Scientist: What surface of the target does the binder cover?

Colleague: The target is a bacterial plasmid stabilization protein. The binder, an 86-residue minibinder, covers a face formed by two helices and the opening strand, where hydrophobic side chains lie among charged and polar ones. All structures and binding outcomes here are computed, not measured.

Scientist: The target sequence is MKFIIRSTARQDILNQFIYLIDQGVPNVASRFVDAVDETISRLTKQPNIGMPKKLKNPRLQGIRKWPVKGFEVVWIYYLVTKDALRVIRVLHGKRDINRILDSERD

The starting binder is DEEEDEDEEIEFEDEEEENEEEAEAAYKEALALLLELIQELEDSGNSSWASKMSKALQTIPPYSKNIRRLKFFLRIMIGVALEALQ

Predicted complex (target, then binder):
């Protein structure tokens, strides 16, 4: 199964990387990107392991979440289609996830 | 919606079939494109993303044994730059 990372999720990954650099831990930032890639690869092989999340936004019906390996405070939110795993957002668990995702424009 | 779908269908594959020469060439092409896009962001006044990407490149070694991981992140940044330049 192939995967697609949406524009907003690409921004999420880059912003988290920069946040870690700004905290003075660039080796951790590099490991974070590697972990995202590895975790997405795992999800393409086992797309149903993610936990379903109920949202009010009908565009995201069927969304699942799974933590980034080794960075479990950060969660990958994704949809599964026939052909691909679609990474919708990559968000820190402290953020107001329901508010963010319920307001998500496509 | 059709226009957005074509841009968002940039596919990421976990490729083991690329030989070392092909992987290095793809990395160099991606890096060259990203550097050009960073300059275009600066020229268009979008300094926020340009600054973030320049900082990211300063952190990542130019070449490493994990070239697939480097390509992954370069493609992330290229996607952000292309979207910002729309």
């Amino acid at each position: 199964m192939k995967f697609i990372i949406r524009s907003t999720a690409r921004q999420d990954i880059l912003n988290q990387f920069i946040y870690l650099i700004d905290q003075g831990v660039p080796n951790v930032a590099s490991r974070f990107v590697d972990a995202v890639d590895e975790t997405i690869s795992r999800l393409t092989k086992q797309p149903n392991i993610g936990m379903p999340k109920k949202l009010k936004n009908p565009r995201l019906q069927g969304i699942r979440k799974w933590p980034v390996k080794g960075f479990e405070v950060v969660w990958i939110y994704y949809l599964v289609t026939k052909d691909a795993l679609r990474v919708i957002r990559v968000l820190h668990g402290k953020r107001d996830i329901n508010r963010i995702l319920d307001s998500e424009r496509d | 919606d059709e226009e957005e779908d074509e841009d968002e269908e940039i596919e990421f594959e976990d490729e083991e079939e690329e030989n070392e020469e092909e992987a290095e060439a793809a990395y160099k092409e991606a890096l060259a494109l990203l550097l050009e896009l960073i300059q275009e962001l600066e020229d268009s006044g979008n300094s926020s993303w340009a600054s973030k990407m320049s900082k990211a490149l300063q952190t990542i070694p130019p070449y490493s044994k994990n070239i697939r991981r480097l390509k992954f992140f370069l493609r992330i940044m290229i996607g952000v730059a292309l979207e910002a330049l729309q």

What happens with the binder mutation Met77Tyr?

Colleague: Predicted binding is far weaker. Met77, in the binder's fourth helix, rests against target Leu14, while the tyrosine version has no reliable pose. A rigid ring may not fit where a flexible chain does.

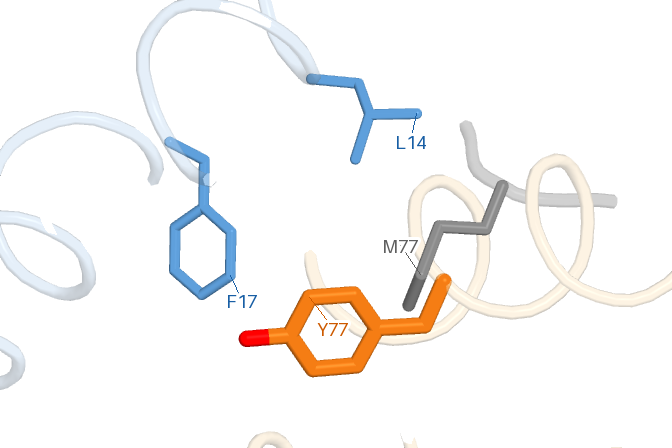
Met77Tyr near target Leu14 and Phe17, with the old side chain gray, the new one orange and target residues blue. These views use one predicted model apiece and draw its polar contacts as dashes; the discussion ignores those that don't recur across predictions.

Scientist: What about Lys55Val with Met77Trp?

Colleague: That candidate ranks far worse. Lys55, in the third helix, lies against target Ile18 and Ile21 and forms a salt bridge with Asp22; valine only grazes Ile21. Trp77 reaches target Leu14 and Phe17, but binder Lys52 loses its hydrogen bond to target Asn15. Lost charge or added bulk could be responsible.

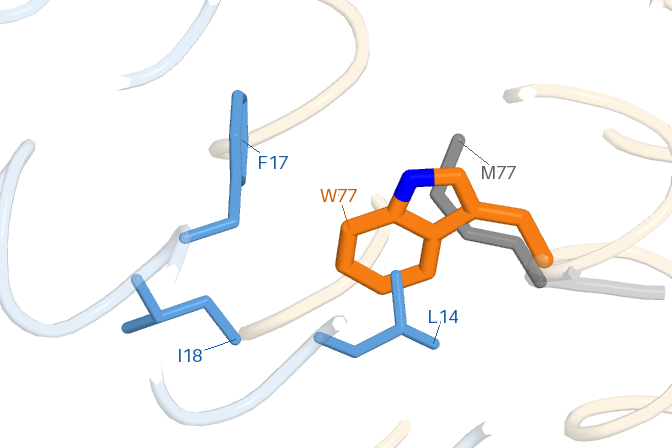
Met77Trp with target Leu14, Phe17 and Ile18.

Scientist: And Arg68Glu with Ile76Leu?

Colleague: It is a poorer predicted binder. In the fourth helix, Leu76 keeps isoleucine's contacts with target Arg10 and Ile13 but loses Ile5. Arg68 has no lasting partner, and glutamate brings negative charge near target Asp37. Either could hurt.

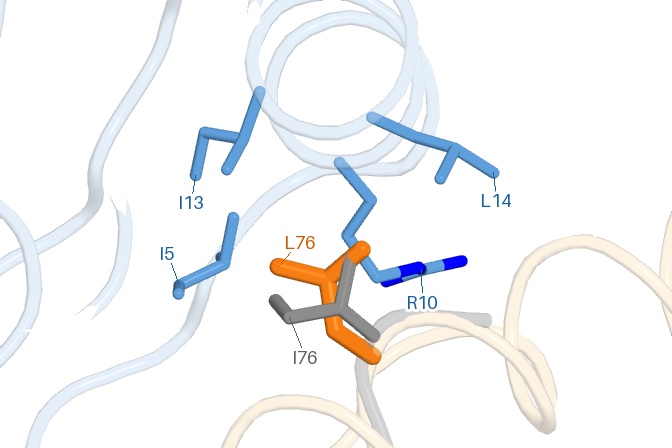
Ile76Leu with target Ile5, Arg10, Ile13 and Leu14.

Scientist: How do Glu11Asp and Glu83Leu fare?

Colleague: They rank worse. The shorter Asp11 loses the loop's salt bridge to target Lys2. In the fourth helix, Glu83 sits against target Ser7, whereas leucine only brushes Ser7 and Gln11. Both sites may prefer a long polar side chain.

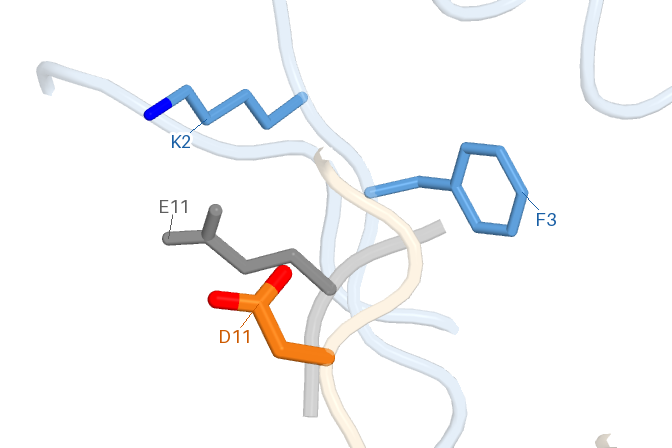
Glu11Asp with target Lys2 and Phe3.

Scientist: Suppose we combine Ile60Leu and Val80Tyr.

Colleague: Predicted binding is much weaker. Position 60 still meets target Phe17. In the fourth helix, Tyr80 keeps valine's contacts with target Gln11 and Leu14 but loses Arg10, and several third-helix contacts disappear. The ring may wedge the surfaces apart, though its effect isn't isolated.

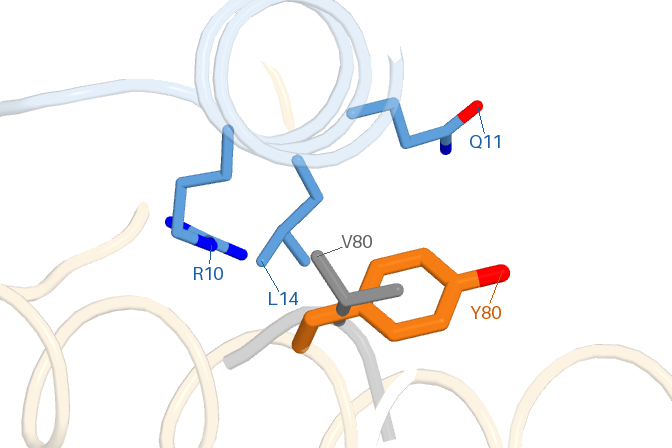
Val80Tyr with target Arg10, Gln11 and Leu14.

Scientist: What does Ala56Pro do?

Colleague: It ranks worse. Both residues touch target Phe17, but binder Trp49 loses target Gln11, Leu14 and Asn15. Proline cannot donate a backbone hydrogen bond and probably distorts the third helix.

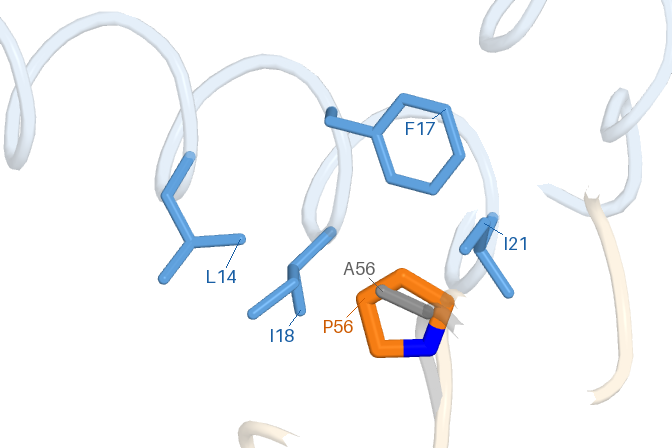
Ala56Pro with target Leu14, Phe17, Ile18 and Ile21.

Scientist: And Gly79Trp, in the fourth helix?

Colleague: This is a poorer predicted binder. Tryptophan presses against target Arg10, which glycine hardly reaches, but binder Phe12 loses its backbone hydrogen bond to target Phe3 and its contact with Ile5. The bulk seems to displace that loop.

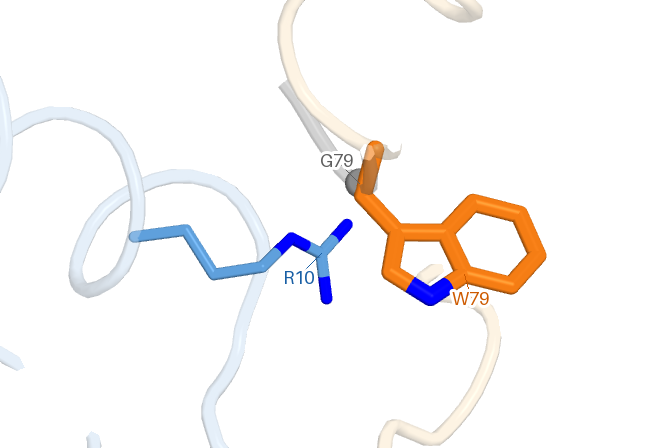
Gly79Trp with target Arg10.

Scientist: How about Asn66Phe?

Colleague: Predicted binding is weaker. The loop asparagine skims target Asp34, while phenylalanine finds no stable partner, and binder Ile60 loses target Phe17. A hydrophobic ring probably gains little beside this acidic patch.

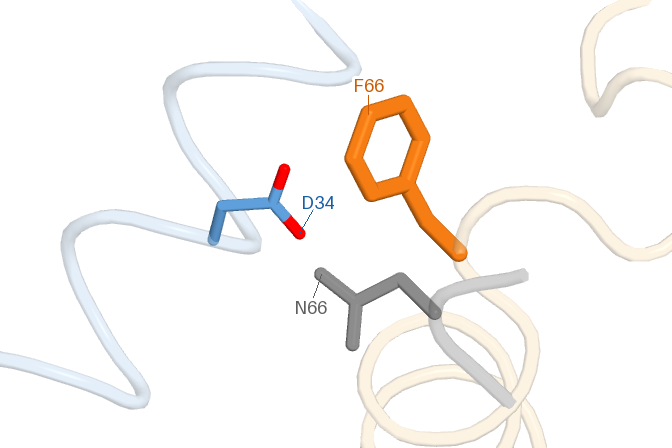
Asn66Phe with target Asp34.

Scientist: What comes of Val80Ile?

Colleague: It is a better predicted binder and becomes the working design. Isoleucine touches the same target residues, Arg10, Gln11 and Leu14, so the contacts alone don't explain the gain. One extra carbon may fill the space more snugly, without tyrosine's bulk.

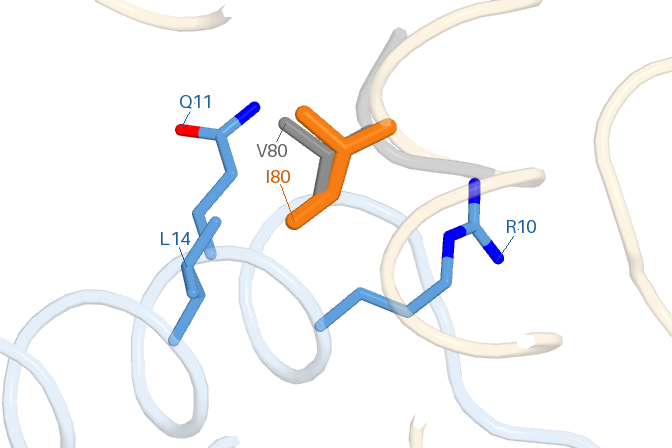
Val80Ile with target Arg10, Gln11 and Leu14.

Scientist: On that background, what does Phe72Leu do?

Colleague: It ranks about the same, so phenylalanine stays. From the fourth helix, the ring spans target Phe3, Ile5, Val33, Val36 and Asp37; leucine keeps only Phe3 and Asp37. Binder Ile76 picks up target Ile13, which may compensate.

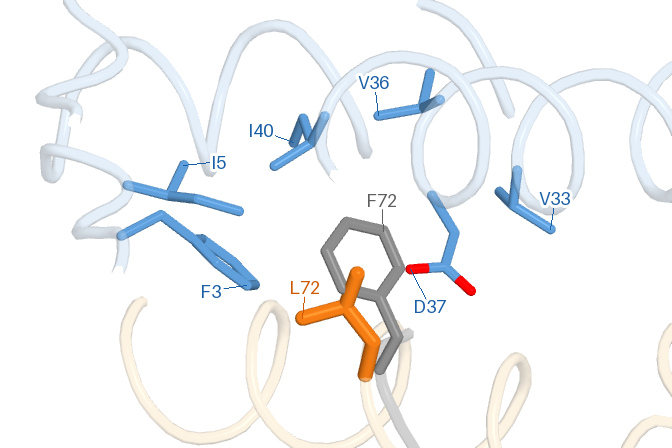
Phe72Leu with target Phe3, Ile5, Val33, Val36, Asp37 and Ile40.

Scientist: And Trp49His with Phe72Met?

Colleague: Predicted binding is weaker. In the third helix, histidine gives up tryptophan's hold on target Gln11 and Leu14, and binder Met53 also loses Leu14. Met72 retains only target Asp37. Reduced hydrophobic coverage is a likely cause, at either site or both.

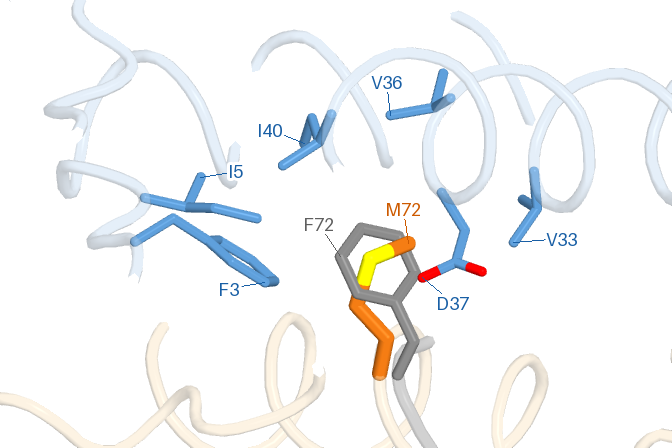
Phe72Met with target Phe3, Ile5, Val33, Val36, Asp37 and Ile40.

Scientist: What about Asp1Glu with Asp5Glu?

Colleague: The ranking is essentially unchanged, and neither is kept. Both preserve the charge at the binder's amino end, with no persistent target contact before or after.

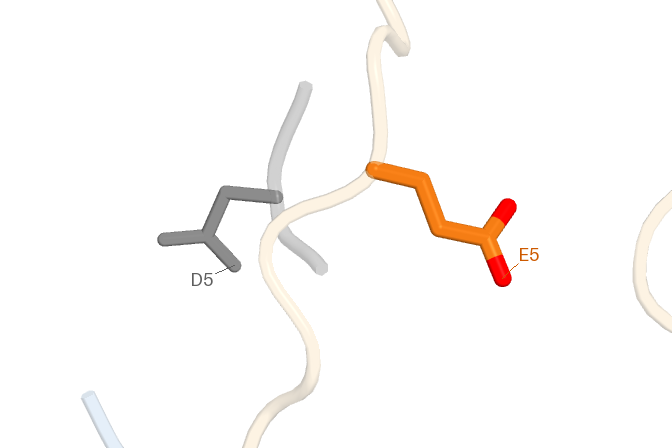
Asp5Glu, with the old binder laid onto the new pose and no target residue near enough to draw.

Scientist: How do Lys55Arg and Arg69His fare?

Colleague: Predicted binding is stronger, and both join the working design. Arg55 keeps target Ile18 and the Asp22 salt bridge, though not Ile21. In the fourth helix, Arg69 lies against target Asp34 and Asp37 and pairs with Glu38; histidine touches all three and hydrogen-bonds to Asp37 and Glu38. Binder Tyr63 also gains target Pro26 and Asn27. A compact donor may suit this acidic patch, but neither mutation can take sole credit.

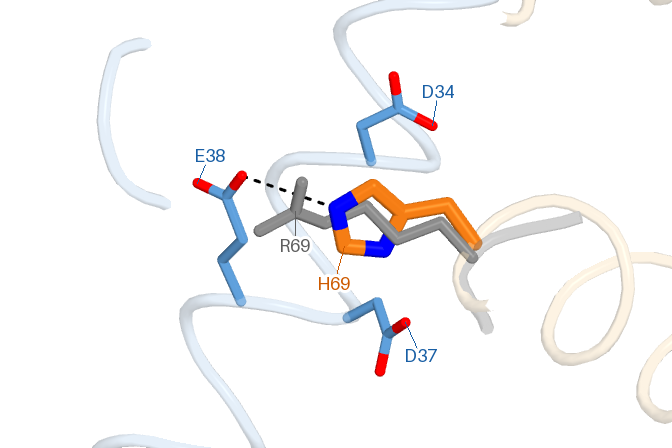
Arg69His with target Asp34, Asp37 and Glu38.

Scientist: What happens with Phe73Glu?

Colleague: It is a far poorer predicted binder. This fourth-helix phenylalanine covers target Leu14, Phe17 and Val33. Glutamate keeps only Val33 and approaches the like-charged Asp34, so lost packing and repulsion probably combine.

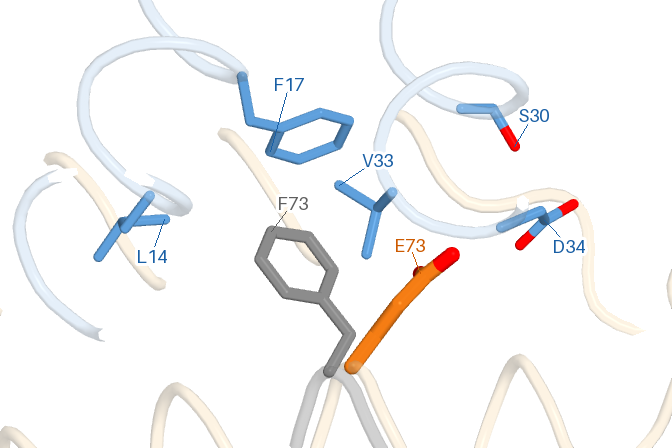
Phe73Glu with target Leu14, Phe17, Ser30, Val33 and Asp34.

Scientist: And Glu8Ile?

Colleague: It ranks about level and isn't kept. The loop glutamate only skirts target Ile4, Ile5, Arg6 and Arg10. Isoleucine makes a backbone hydrogen bond to Arg10, and salt bridges appear elsewhere, with no evident net benefit.

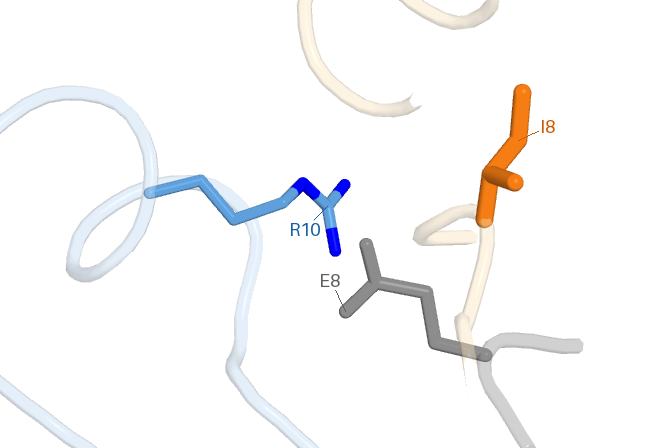
Glu8Ile with target Arg10, the old binder laid onto the new pose.

Scientist: What of Glu13Ser with Asp14Asn?

Colleague: Predicted binding hardly changes, so the working design stands. Neither original loop residue holds the target consistently. Ser13 grazes target Phe3 and Asn14 hydrogen-bonds to target Thr44, perhaps too peripherally to matter.

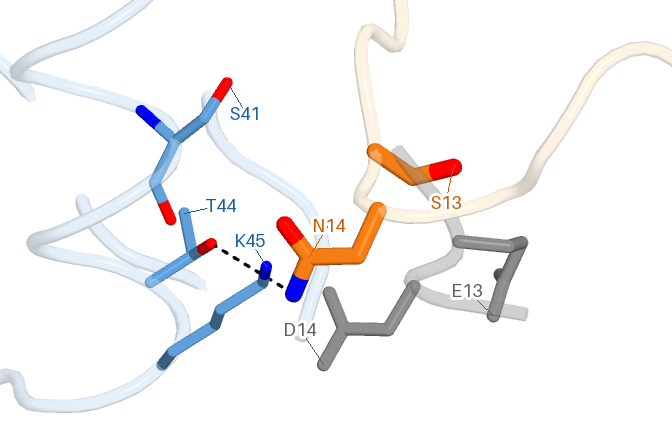
Asp14Asn and Glu13Ser with target Ser41, Thr44 and Lys45.

Scientist: How about Ala56Met with Ser64Asn?

Colleague: That candidate ranks far worse. Met56 extends alanine's contact with target Phe17 to Leu14 and Ile18. In the loop, Asn64 hydrogen-bonds to target Ser30 and Asp34, where serine just brushes Ser30. Yet binder Trp49 loses target Gln11 and Asn15, and binder Lys52 loses its Asn15 hydrogen bond. Methionine may prop the third helix away, though the pair leaves that uncertain.

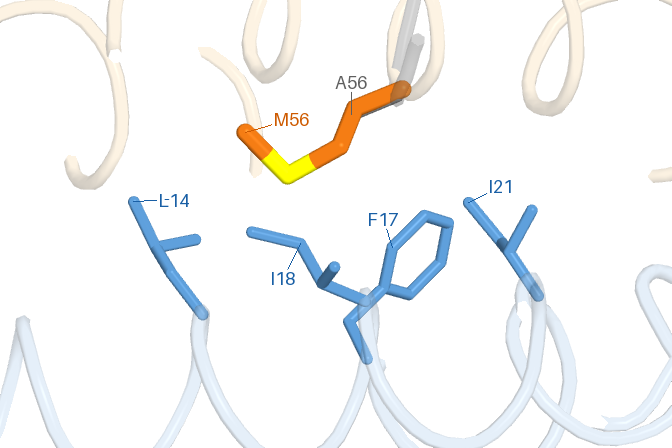
Ala56Met with target Leu14, Phe17, Ile18 and Ile21.

Scientist: What does Tyr63Glu do?

Colleague: It ranks much the same and isn't adopted. The loop tyrosine lies against target Pro26, Asn27 and Ser30, and glutamate loses all three, which suggests these contacts contribute little.

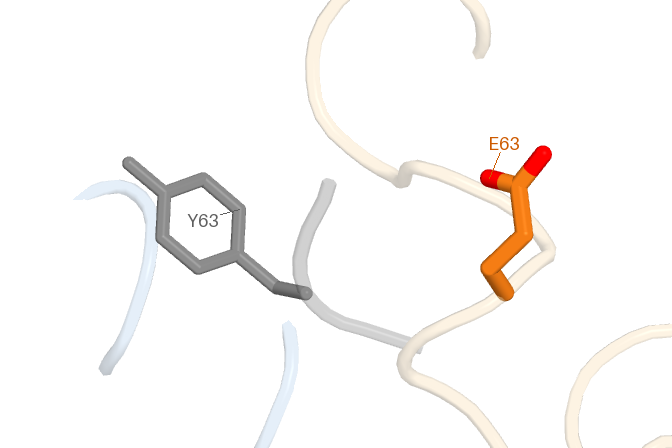
Tyr63Glu, with the old binder laid onto the new pose and no target residue near enough to draw.

Scientist: And Glu8Val?

Colleague: Predicted binding is about equal, so glutamate stays. Like isoleucine, valine replaces glancing contacts with a backbone hydrogen bond to target Arg10. The side chain here seems to matter little.

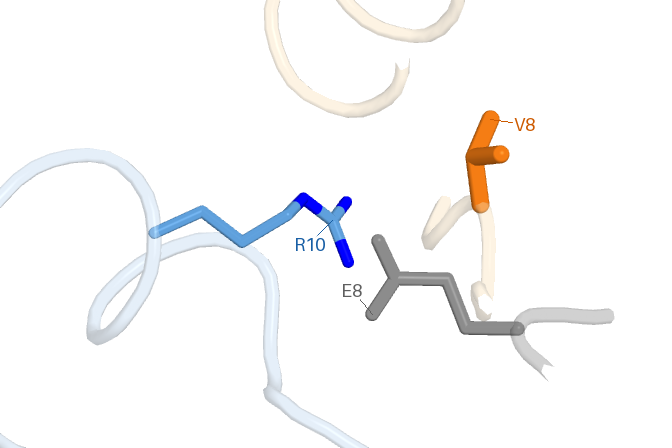
Glu8Val with target Arg10, the old binder laid onto the new pose.

Scientist: Which design is best overall?

Colleague: The one carrying Val80Ile, Lys55Arg and Arg69His. It ranks better than the start, and its interface is confidently predicted.

Its sequence is DEEEDEDEEIEFEDEEEENEEEAEAAYKEALALLLELIQELEDSGNSSWASKMSRALQTIPPYSKNIRHLKFFLRIMIGIALEALQ

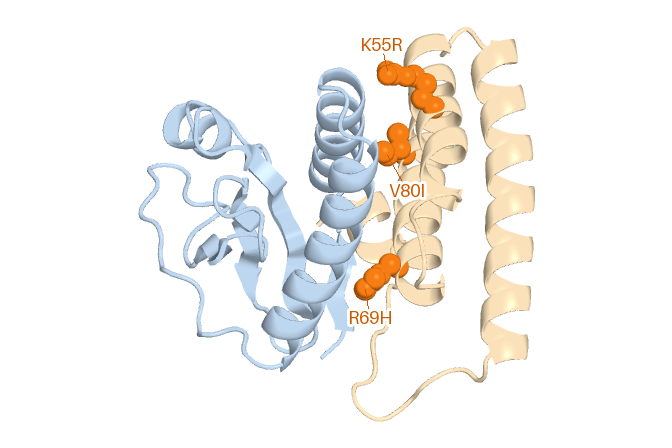
The final complex, with the target pale blue, the binder pale orange and the side chains that differ from the start as orange spheres.

Scientist: So what does this target want from a binder?

Colleague: The predictions favor closely fitted hydrophobic side chains from the third and fourth helices around target Leu14 and Phe17: aromatic Phe73, flexible Met77 and branched Ile80. Large Trp49, small Ala56 and Ile76 also look worth keeping, though that rests largely on paired mutations. Binder position 72 accepts phenylalanine or leucine.

Around that core, they favor complementary polar groups: binder Arg55 against target Asp22, His69 against Asp37 and Glu38, Lys52 against Asn15, and Glu83 against Ser7 and Arg10. Binder positions 1, 5, 8, 13, 14 and 63 appear tolerant.

They disfavor large rings at binder positions 66, 77, 79 and probably 80, proline or possibly bulk at 56, and negative charge at 73. Added contacts appear to help little when they unseat those already there.